Researcher: What surface does this nanobody cover on its target, a GNAT family acetyltransferase from Micromonospora olivasterospora?

The target sequence is: MPHERRQESALFRGQRKSIPYGGGALAGRGARPAAEDPARAADRLALWRARHADHAGRYGTWAIEVRATGVVVGTVLLKPLPGRDESVPTDDIEVGWHLHPDSWGHGYATEAARAVVARELAAGAREVWAVESPGNAPSMAVARRLGMAHVGRRTDWYGGEELEAFVLRAGG

The starting nanobody is: EVQLQASGGGLVQAGGSLRLSCAASRSILGWFSLGWYRQAPGKQRELVASIIGGDITNYPDSVKGRFAISRDNAENTVYLQMNSLKPEDTAVYYCNTRLSPNIAFWGQGTQVTVSS

Modelled complex:
């Protein structure tokens, strides 16, 4: 009986999106003129890309589709977290999810996120993060169901926004 | 902090058009999603347009073909072009952004009133 709600397992549809971490896309932000030499930003990005070359095929944004019905119920993503300076990504990897409200209560977000996180950890990642708006209780509940540890509020990412942070570490 | 300022609302005759703007306090390039929602008196807030991943747009059937969401990354602004307006489109319209799926910010609303 507990598994009947999960017989409609979600499937991912591949949706490879290039995150615009290039110098032109991020360096063109008018709010930060001369905050960083473009050549130095390009060097930092090249080093980041070299460290992440094997990950590129595993980063992405995917539709969550219920196999039994073909209905798209939401989105899951895995990508590098942007830092306080968003011109170069950090080495931290995030998982994120969002469901249409009509699709809540079936475990779809947990199922999709677990699969993506498990794949990333199996590929050698030491840890995966989830970061949440303060007060986003439904999303934090998913993070807890994934077995992630709540590490408090952090300002490391997304331009320094204060976010609730969760982490799942590979066995140690 | 992300601040969103919606504007462009007002009174318009049925069949008319309005263009709403939502100015963001930071670059919107690379954000997970951008969206417009509306709430009429006594009703729940509902999605009317979204952009996910920079190029995937979504519209409910009630506005599909009449409303168009767009963005100007250089101006950090999201737009909602509303055509063929009907009295049932009367609502307060809100813009929203998600930096990631789990991180959402909301703007203050702008009133749209469509007279018959």
């Amino acid at each position: 009986m507990p598994h009947e709600r999960r017989q409609e397992s979600a499937l991912f549809r591949g949706q490879r999106k290039s995150i615009p971490y290039g110098g032109g896309a991020l360096a063109g932000r008018g709010a930060r003129p001369a905050a960083e030499d473009p050549a130095r930003a390009a060097d930092r990005l090249a080093l980041w890309r070299a460290r992440h070359a094997d990950h590129a095929g595993r980063y992405g944004t995917w539709a969550i589709e219920v196999r039994a019905t073909g209905v798209v119920v939401g989105t899951v993503l895995l990508k590098p977290l942007p830092g306080r300076d968003e011109s170069v990504p950090t080495d931290d990897i995030e998982v994120g999810w969002h469901l249409h409200p009509d699709s809540w209560g079936h475990g779809y977000a947990t199922e999709a996120a677990r699969a993506v996180v498990a794949r990333e950890l199996a590929a050698g990642a030491r840890e995966v993060w989830a970061v949440e708006s303060p007060g986003n209780a439904p999303s934090m509940a998913v993070a807890r169901r994934l077995g992630m540890a709540h590490v408090g509020r952090r300002t490391d990412w997304y331009g320094g926004e204060e976010l609730e942070a969760f982490v799942l570490r590979a066995g140690g | 902090e992300v601040q969103l300022q919606a504007s462009g609302g007002g009174l318009v005759q049925a069949g008319g058009s309005l263009r709403l703007s939502c100015a963001a306090s930071r670059s919107i390039l690379g954000w997970f999603s951008l969206g417009w929602y509306r709430q009429a008196p006594g009703k729940q807030r509902e999605l009317v347009a979204s952009i996910i991943g920079g190029d995937i747009t979504n519209y409910p059937d009630s506005v599909k073909g009449r409303f168009a969401i767009s963005r100007d990354n250089a101006e950090n602004t999201v737009y909602l072009q509303m055509n063929s307006l009907k009295p049932e489109d009367t609502a307060v319209y809100y813009c929203n952004t998600r930096l990631s799926p789990n991180i959402a910010f909301w703007g203050q609303g702008t009133q749209v009133t469509v007279s018959s």

Modeller: Mostly strands and neighbouring loops. Numbering sequentially along each chain, without an antibody scheme, the binder's CDR3 lies against target G96 to H98, V131 to S133, and Y158. In CDR1, R26 forms salt bridges with target E86 and E161, while F32 rests on target T61 and T75. All structures and binding changes here are computed predictions, not measurements.

Researcher: Is binding preserved, improved or reduced following G53E+S100W+F105M?

Modeller: Greatly reduced, in the prediction. Originally, binder S100 rests against target Y158, F105 grazes target E161, and G53 has no steady partner. The variant cannot be placed reliably. Tryptophan may be too bulky at 100, but its effect isn't isolated. The starting design remains the baseline.

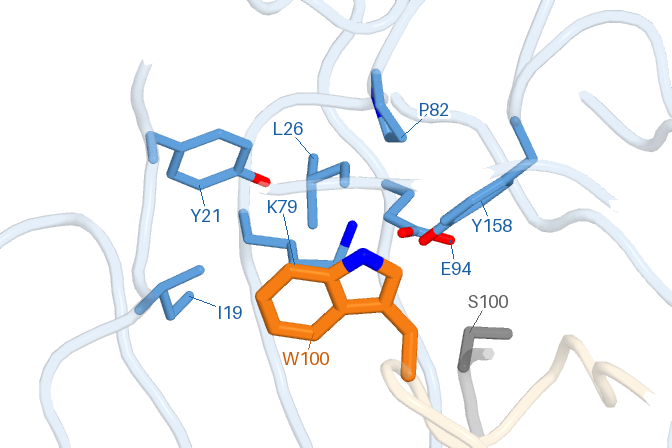
S100W near target K79, E94 and Y158, with the old side chain gray, the new one orange and target residues blue. The close-ups each come from a single predicted structure, whose polar contacts are dashed; the text counts only contacts that most of the models share.

Researcher: Does R26Y+L99F+S100A impair binding?

Modeller: Yes, predicted binding is severely impaired, with no dependable placement. All three original residues contact target Y158. Tyrosine also lacks the charge behind binder R26's two salt bridges, plausibly part of the cost.

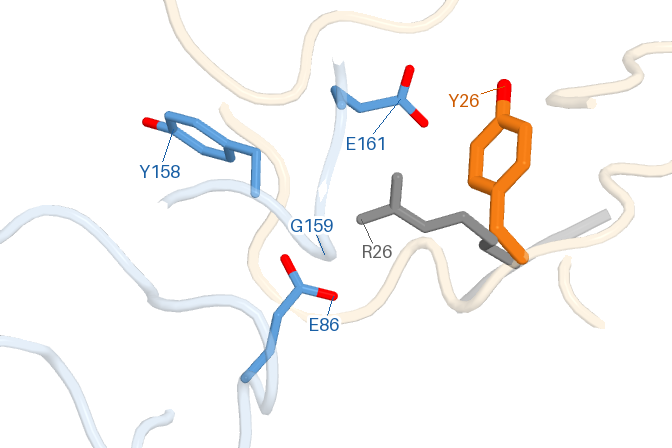
R26Y overlaid on the earlier pose, with target E86, Y158 and E161.

Researcher: Which binds more strongly, N102I+I103M or the baseline?

Modeller: The baseline, by a wide predicted margin. Its N102 hydrogen-bonds with target W97, E132 and S139, while its I103 nestles against target V131, E132, Y158 and L163. The variant has no trustworthy arrangement, so I can't tell which CDR3 substitution is responsible.

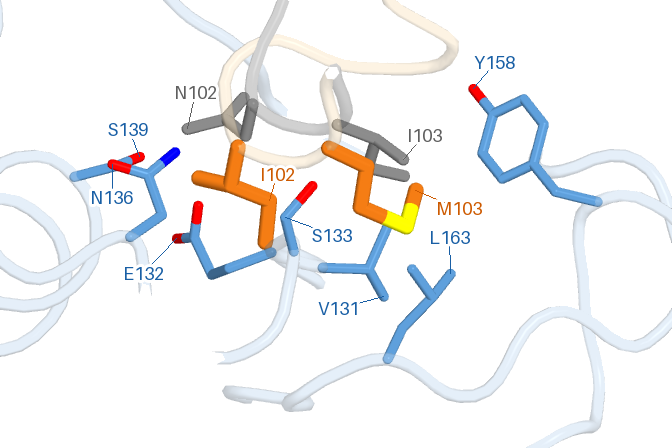
N102I+I103M overlaid on the earlier pose, with target V131, E132, S139 and Y158.

Researcher: What happens to binding with N102M+A104D?

Modeller: It is predicted to improve, making this the baseline. The binder shifts, and M102 trades asparagine's side-chain hydrogen bonds for packing against target G96, W97, E132 and S139, keeping the backbone bonds to target S133 and N136. Binder D104 retains alanine's backbone bond to target S133. A flexible, nonpolar side chain may fill the space at 102 better, though either substitution could contribute.

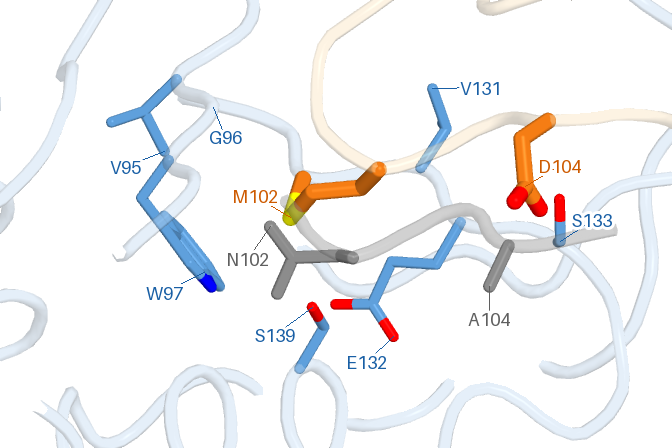
N102M+A104D with target G96, W97, E132, S133 and S139.

Researcher: Does G53Q+D104T weaken binding?

Modeller: Yes, the modelled binding is weaker. In CDR2, Q53 only brushes target T61, while binder T104 loses the backbone bond to target S133. That loss may outweigh the contact binder F32 gains with target L77 as the pose moves.

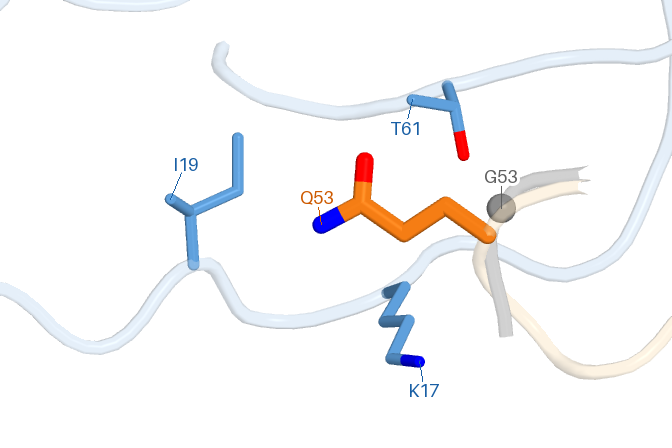
G53Q near target K17, I19 and T61, with the old binder overlaid on the new pose.

Researcher: How does L29S+G53L rank against the baseline?

Modeller: The variant is predicted to be stronger and becomes the baseline. In a shifted pose, binder S29 gives up leucine's faint contacts with target G28 and R29. Binder L53 now packs against target I19 and T61, where glycine offered no side chain. That nonpolar contact is a plausible source of the gain, but the substitutions aren't separated.

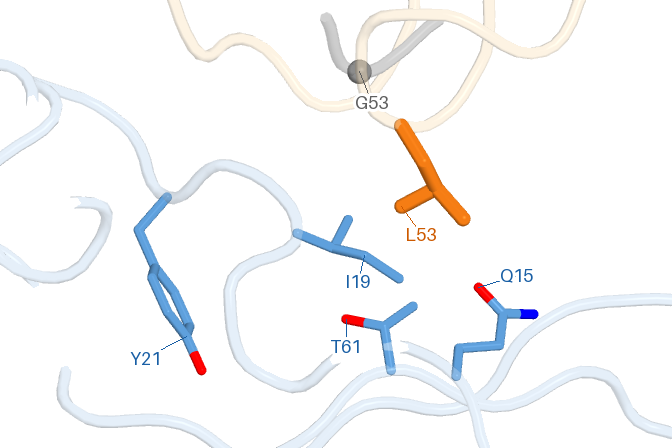
G53L with target Q15, I19, Y21 and T61.

Researcher: Is binding kept, raised or lowered by L53R+M102S?

Modeller: Sharply lowered, according to the prediction, and no reliable pose emerges. Arginine puts a charge where binder L53 met target I19 and T61, and serine is probably too short to reproduce binder M102's packing around target W97.

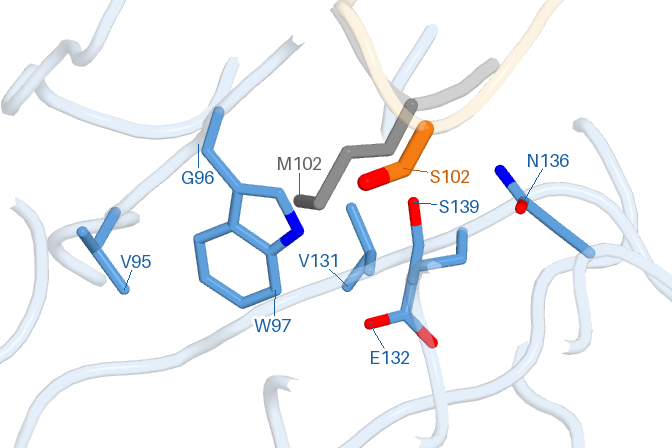
M102S overlaid on the earlier pose, with target G96, W97, E132 and S139.

Researcher: Does F32N+D104Q+F105H impair binding?

Modeller: Yes, binding is expected to fall. Binder N32 loses the aromatic ring's contact with target T75, while Q104 keeps the backbone bond to target S133 but drops the charge. The repositioned binder gains hydrogen bonds, from H105 to target E161 and from R26 to the backbone of target Y158 and G159, yet these apparently don't compensate.

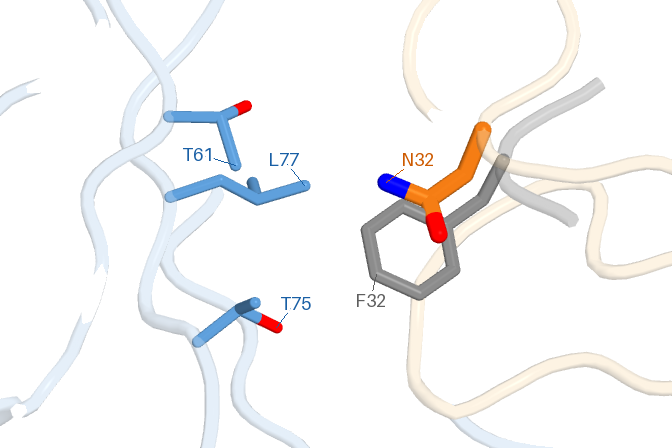
F32N with target T61, T75 and L77.

Researcher: Which is stronger, L53K+D104L or the baseline?

Modeller: The baseline is predicted to be far stronger. Binder K53 loses leucine's packing on target I19 and T61, and as the pose changes, binder R98 lets go of target H98. Binder L104 still bonds to target S133 through the backbone, so the lost contacts or the altered charges are likelier causes.

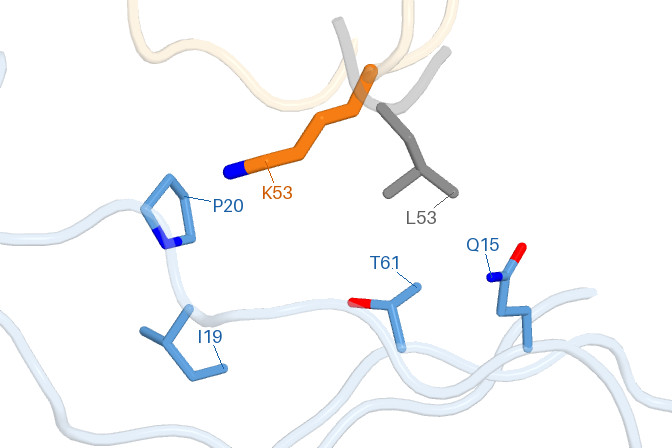
L53K with target Q15, I19, P20 and T61.

Researcher: Is binding preserved, improved or reduced by R98S alone?

Modeller: Reduced, as modelled. In CDR3, R98 both hydrogen-bonds to and lies against target H98, and serine does neither. The binder moves, and its F32 leaves target T75, although its R26 gains a bond to target Y158. Arginine's reach seems to help seat the binder.

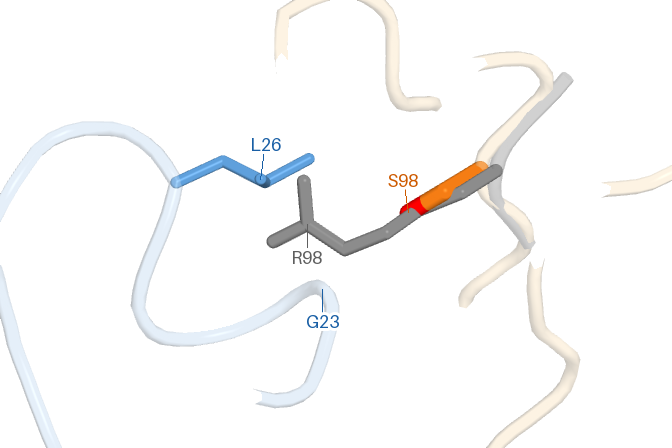
R98S near target G23 and L26, with the old binder overlaid on the new pose.

Researcher: Does G30T+D55S+D104E harm binding?

Modeller: No, predicted binding improves, and this becomes the baseline. In CDR1, T30 packs against target L26, where glycine only grazed target P20. Binder position 55 has no steady contact before or after, E104 keeps the backbone bond to target S133, and R26 gains a hydrogen bond to target Y158's backbone. The added contacts may help, but no single substitution can take the credit.

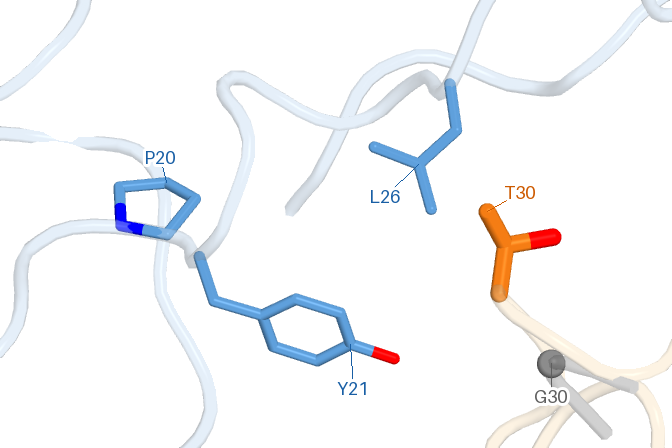
G30T with target P20, Y21 and L26.

Researcher: How does S27G+R98K+P101S compare with that baseline?

Modeller: The baseline's computed binding is much stronger. Binder G27 loses contact with target R29, and K98 hardly reaches target H98, suggesting that positive charge alone cannot replace arginine. Binder S101 gains a hydrogen bond to target W97's backbone but gives up proline's packing on target L77 and H98, and perhaps some loop rigidity.

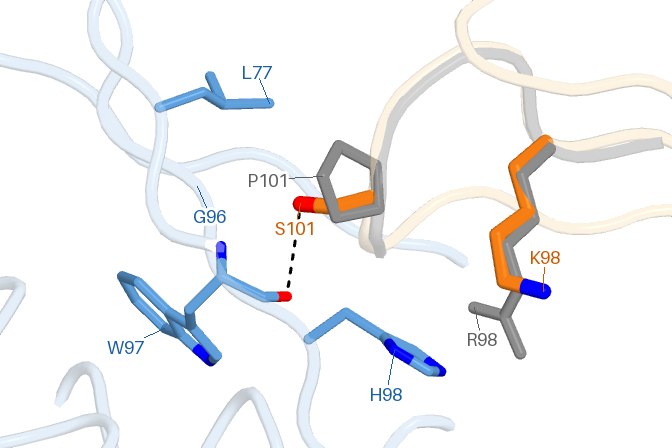
R98K+P101S with target L77, G96, W97 and H98.

Researcher: What does F32S+S100G do to binding?

Modeller: The prediction is a large reduction. Binder S32 no longer reaches target T75, and G100 only skims target Y158. In the altered pose, binder P101 swaps target H98 for G96. Both substitutions remove packing surface, and glycine may also loosen CDR3.

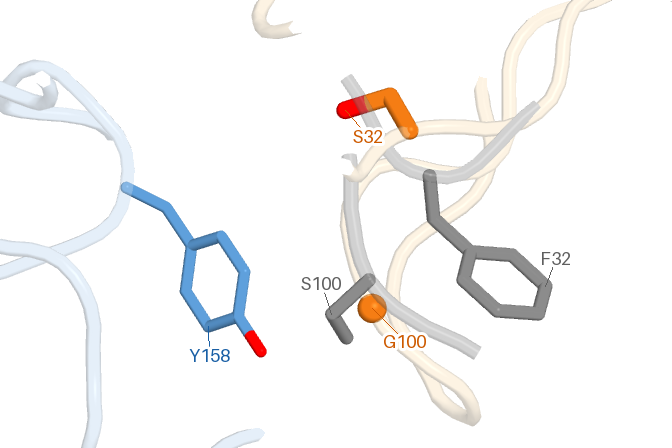
F32S+S100G and target Y158, with the old binder overlaid on the new pose.

Researcher: Does L99R impair binding?

Modeller: Yes, it is predicted to. Binder R99 stays against target Y158, adding a hydrogen bond to its backbone and a salt bridge to target E86. However, the pose shifts and binder R26 loses its own bond to that backbone. The two arginines may be competing for the same partners.

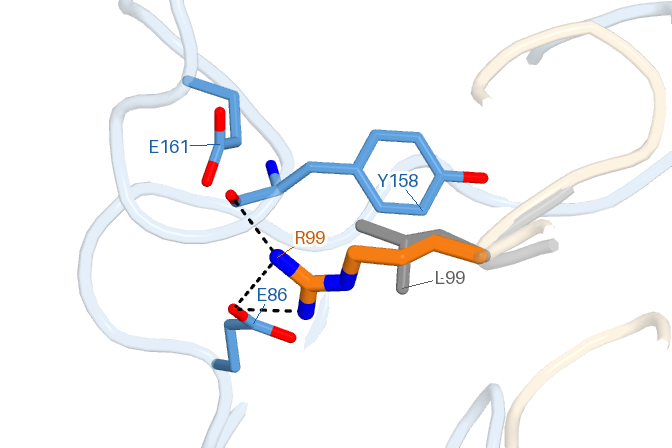
L99R with target E86, Y158 and E161.

Researcher: Which binds more strongly, N58D or the baseline?

Modeller: The variant appears stronger in the prediction and is carried forward. Neither residue at this CDR2 position touches the target steadily. The pose adjusts and binder W31 gains a hydrogen bond to target E86, so the benefit may be indirect; local contacts don't explain it.

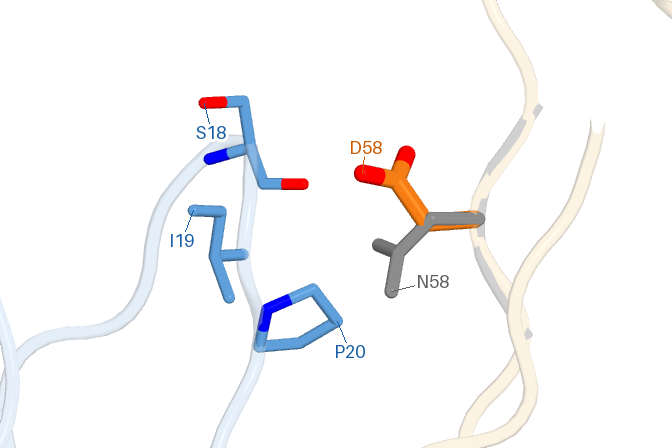
N58D near target S18, I19 and P20, with the old binder overlaid on the new pose.

Researcher: Is binding preserved, improved or reduced following S29R+I56L?

Modeller: Preserved, at about the same predicted strength, so the baseline stays. Binder position 29 still has no steady partner. In a shifted pose, binder L56 picks up contact with target K17, without evident benefit.

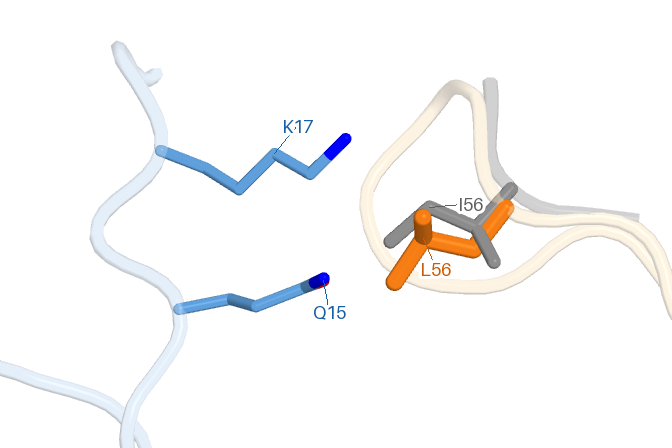
I56L near target Q15 and K17, with the old binder overlaid on the new pose.

Researcher: Which design is best overall?

Modeller: The one carrying L29S+G30T+G53L+D55S+N58D+N102M+A104E. Its predicted binding is far better than the starting design's, and its interface is modelled with confidence.

Its sequence is: EVQLQASGGGLVQAGGSLRLSCAASRSISTWFSLGWYRQAPGKQRELVASIILGSITDYPDSVKGRFAISRDNAENTVYLQMNSLKPEDTAVYYCNTRLSPMIEFWGQGTQVTVSS

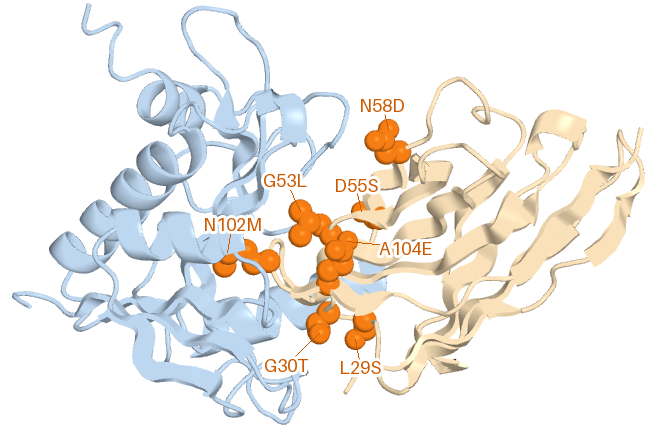
The whole final complex, with the target pale blue, the binder pale orange and side chains that differ from the start as orange spheres.

Researcher: What does this target want from a binder?

Modeller: The predictions favor a closely packed CDR3: arginine at 98 against target H98, leucine at 99 and serine at 100 against target Y158, proline at 101 against target L77 and W97, and isoleucine at 103 against target V131 and L163. They favor flexible, nonpolar methionine at 102 alongside an acidic residue at 104, both making backbone bonds to target S133.

Elsewhere, they favor binder R26 facing target E86 and E161, W31 bonding to target E86, aromatic F32 on target T75, nonpolar L53 on target T61, and aspartate at 58. They disfavor designs that put polar or charged residues at binder position 53, shrink 32 or 98, place serine at 102, or add arginine at 99. Most of these preferences come from combined substitutions, and only those at 58, 98 and 99 are seen in isolation. In these predictions, an extra hydrogen bond is generally a poor trade for established packing.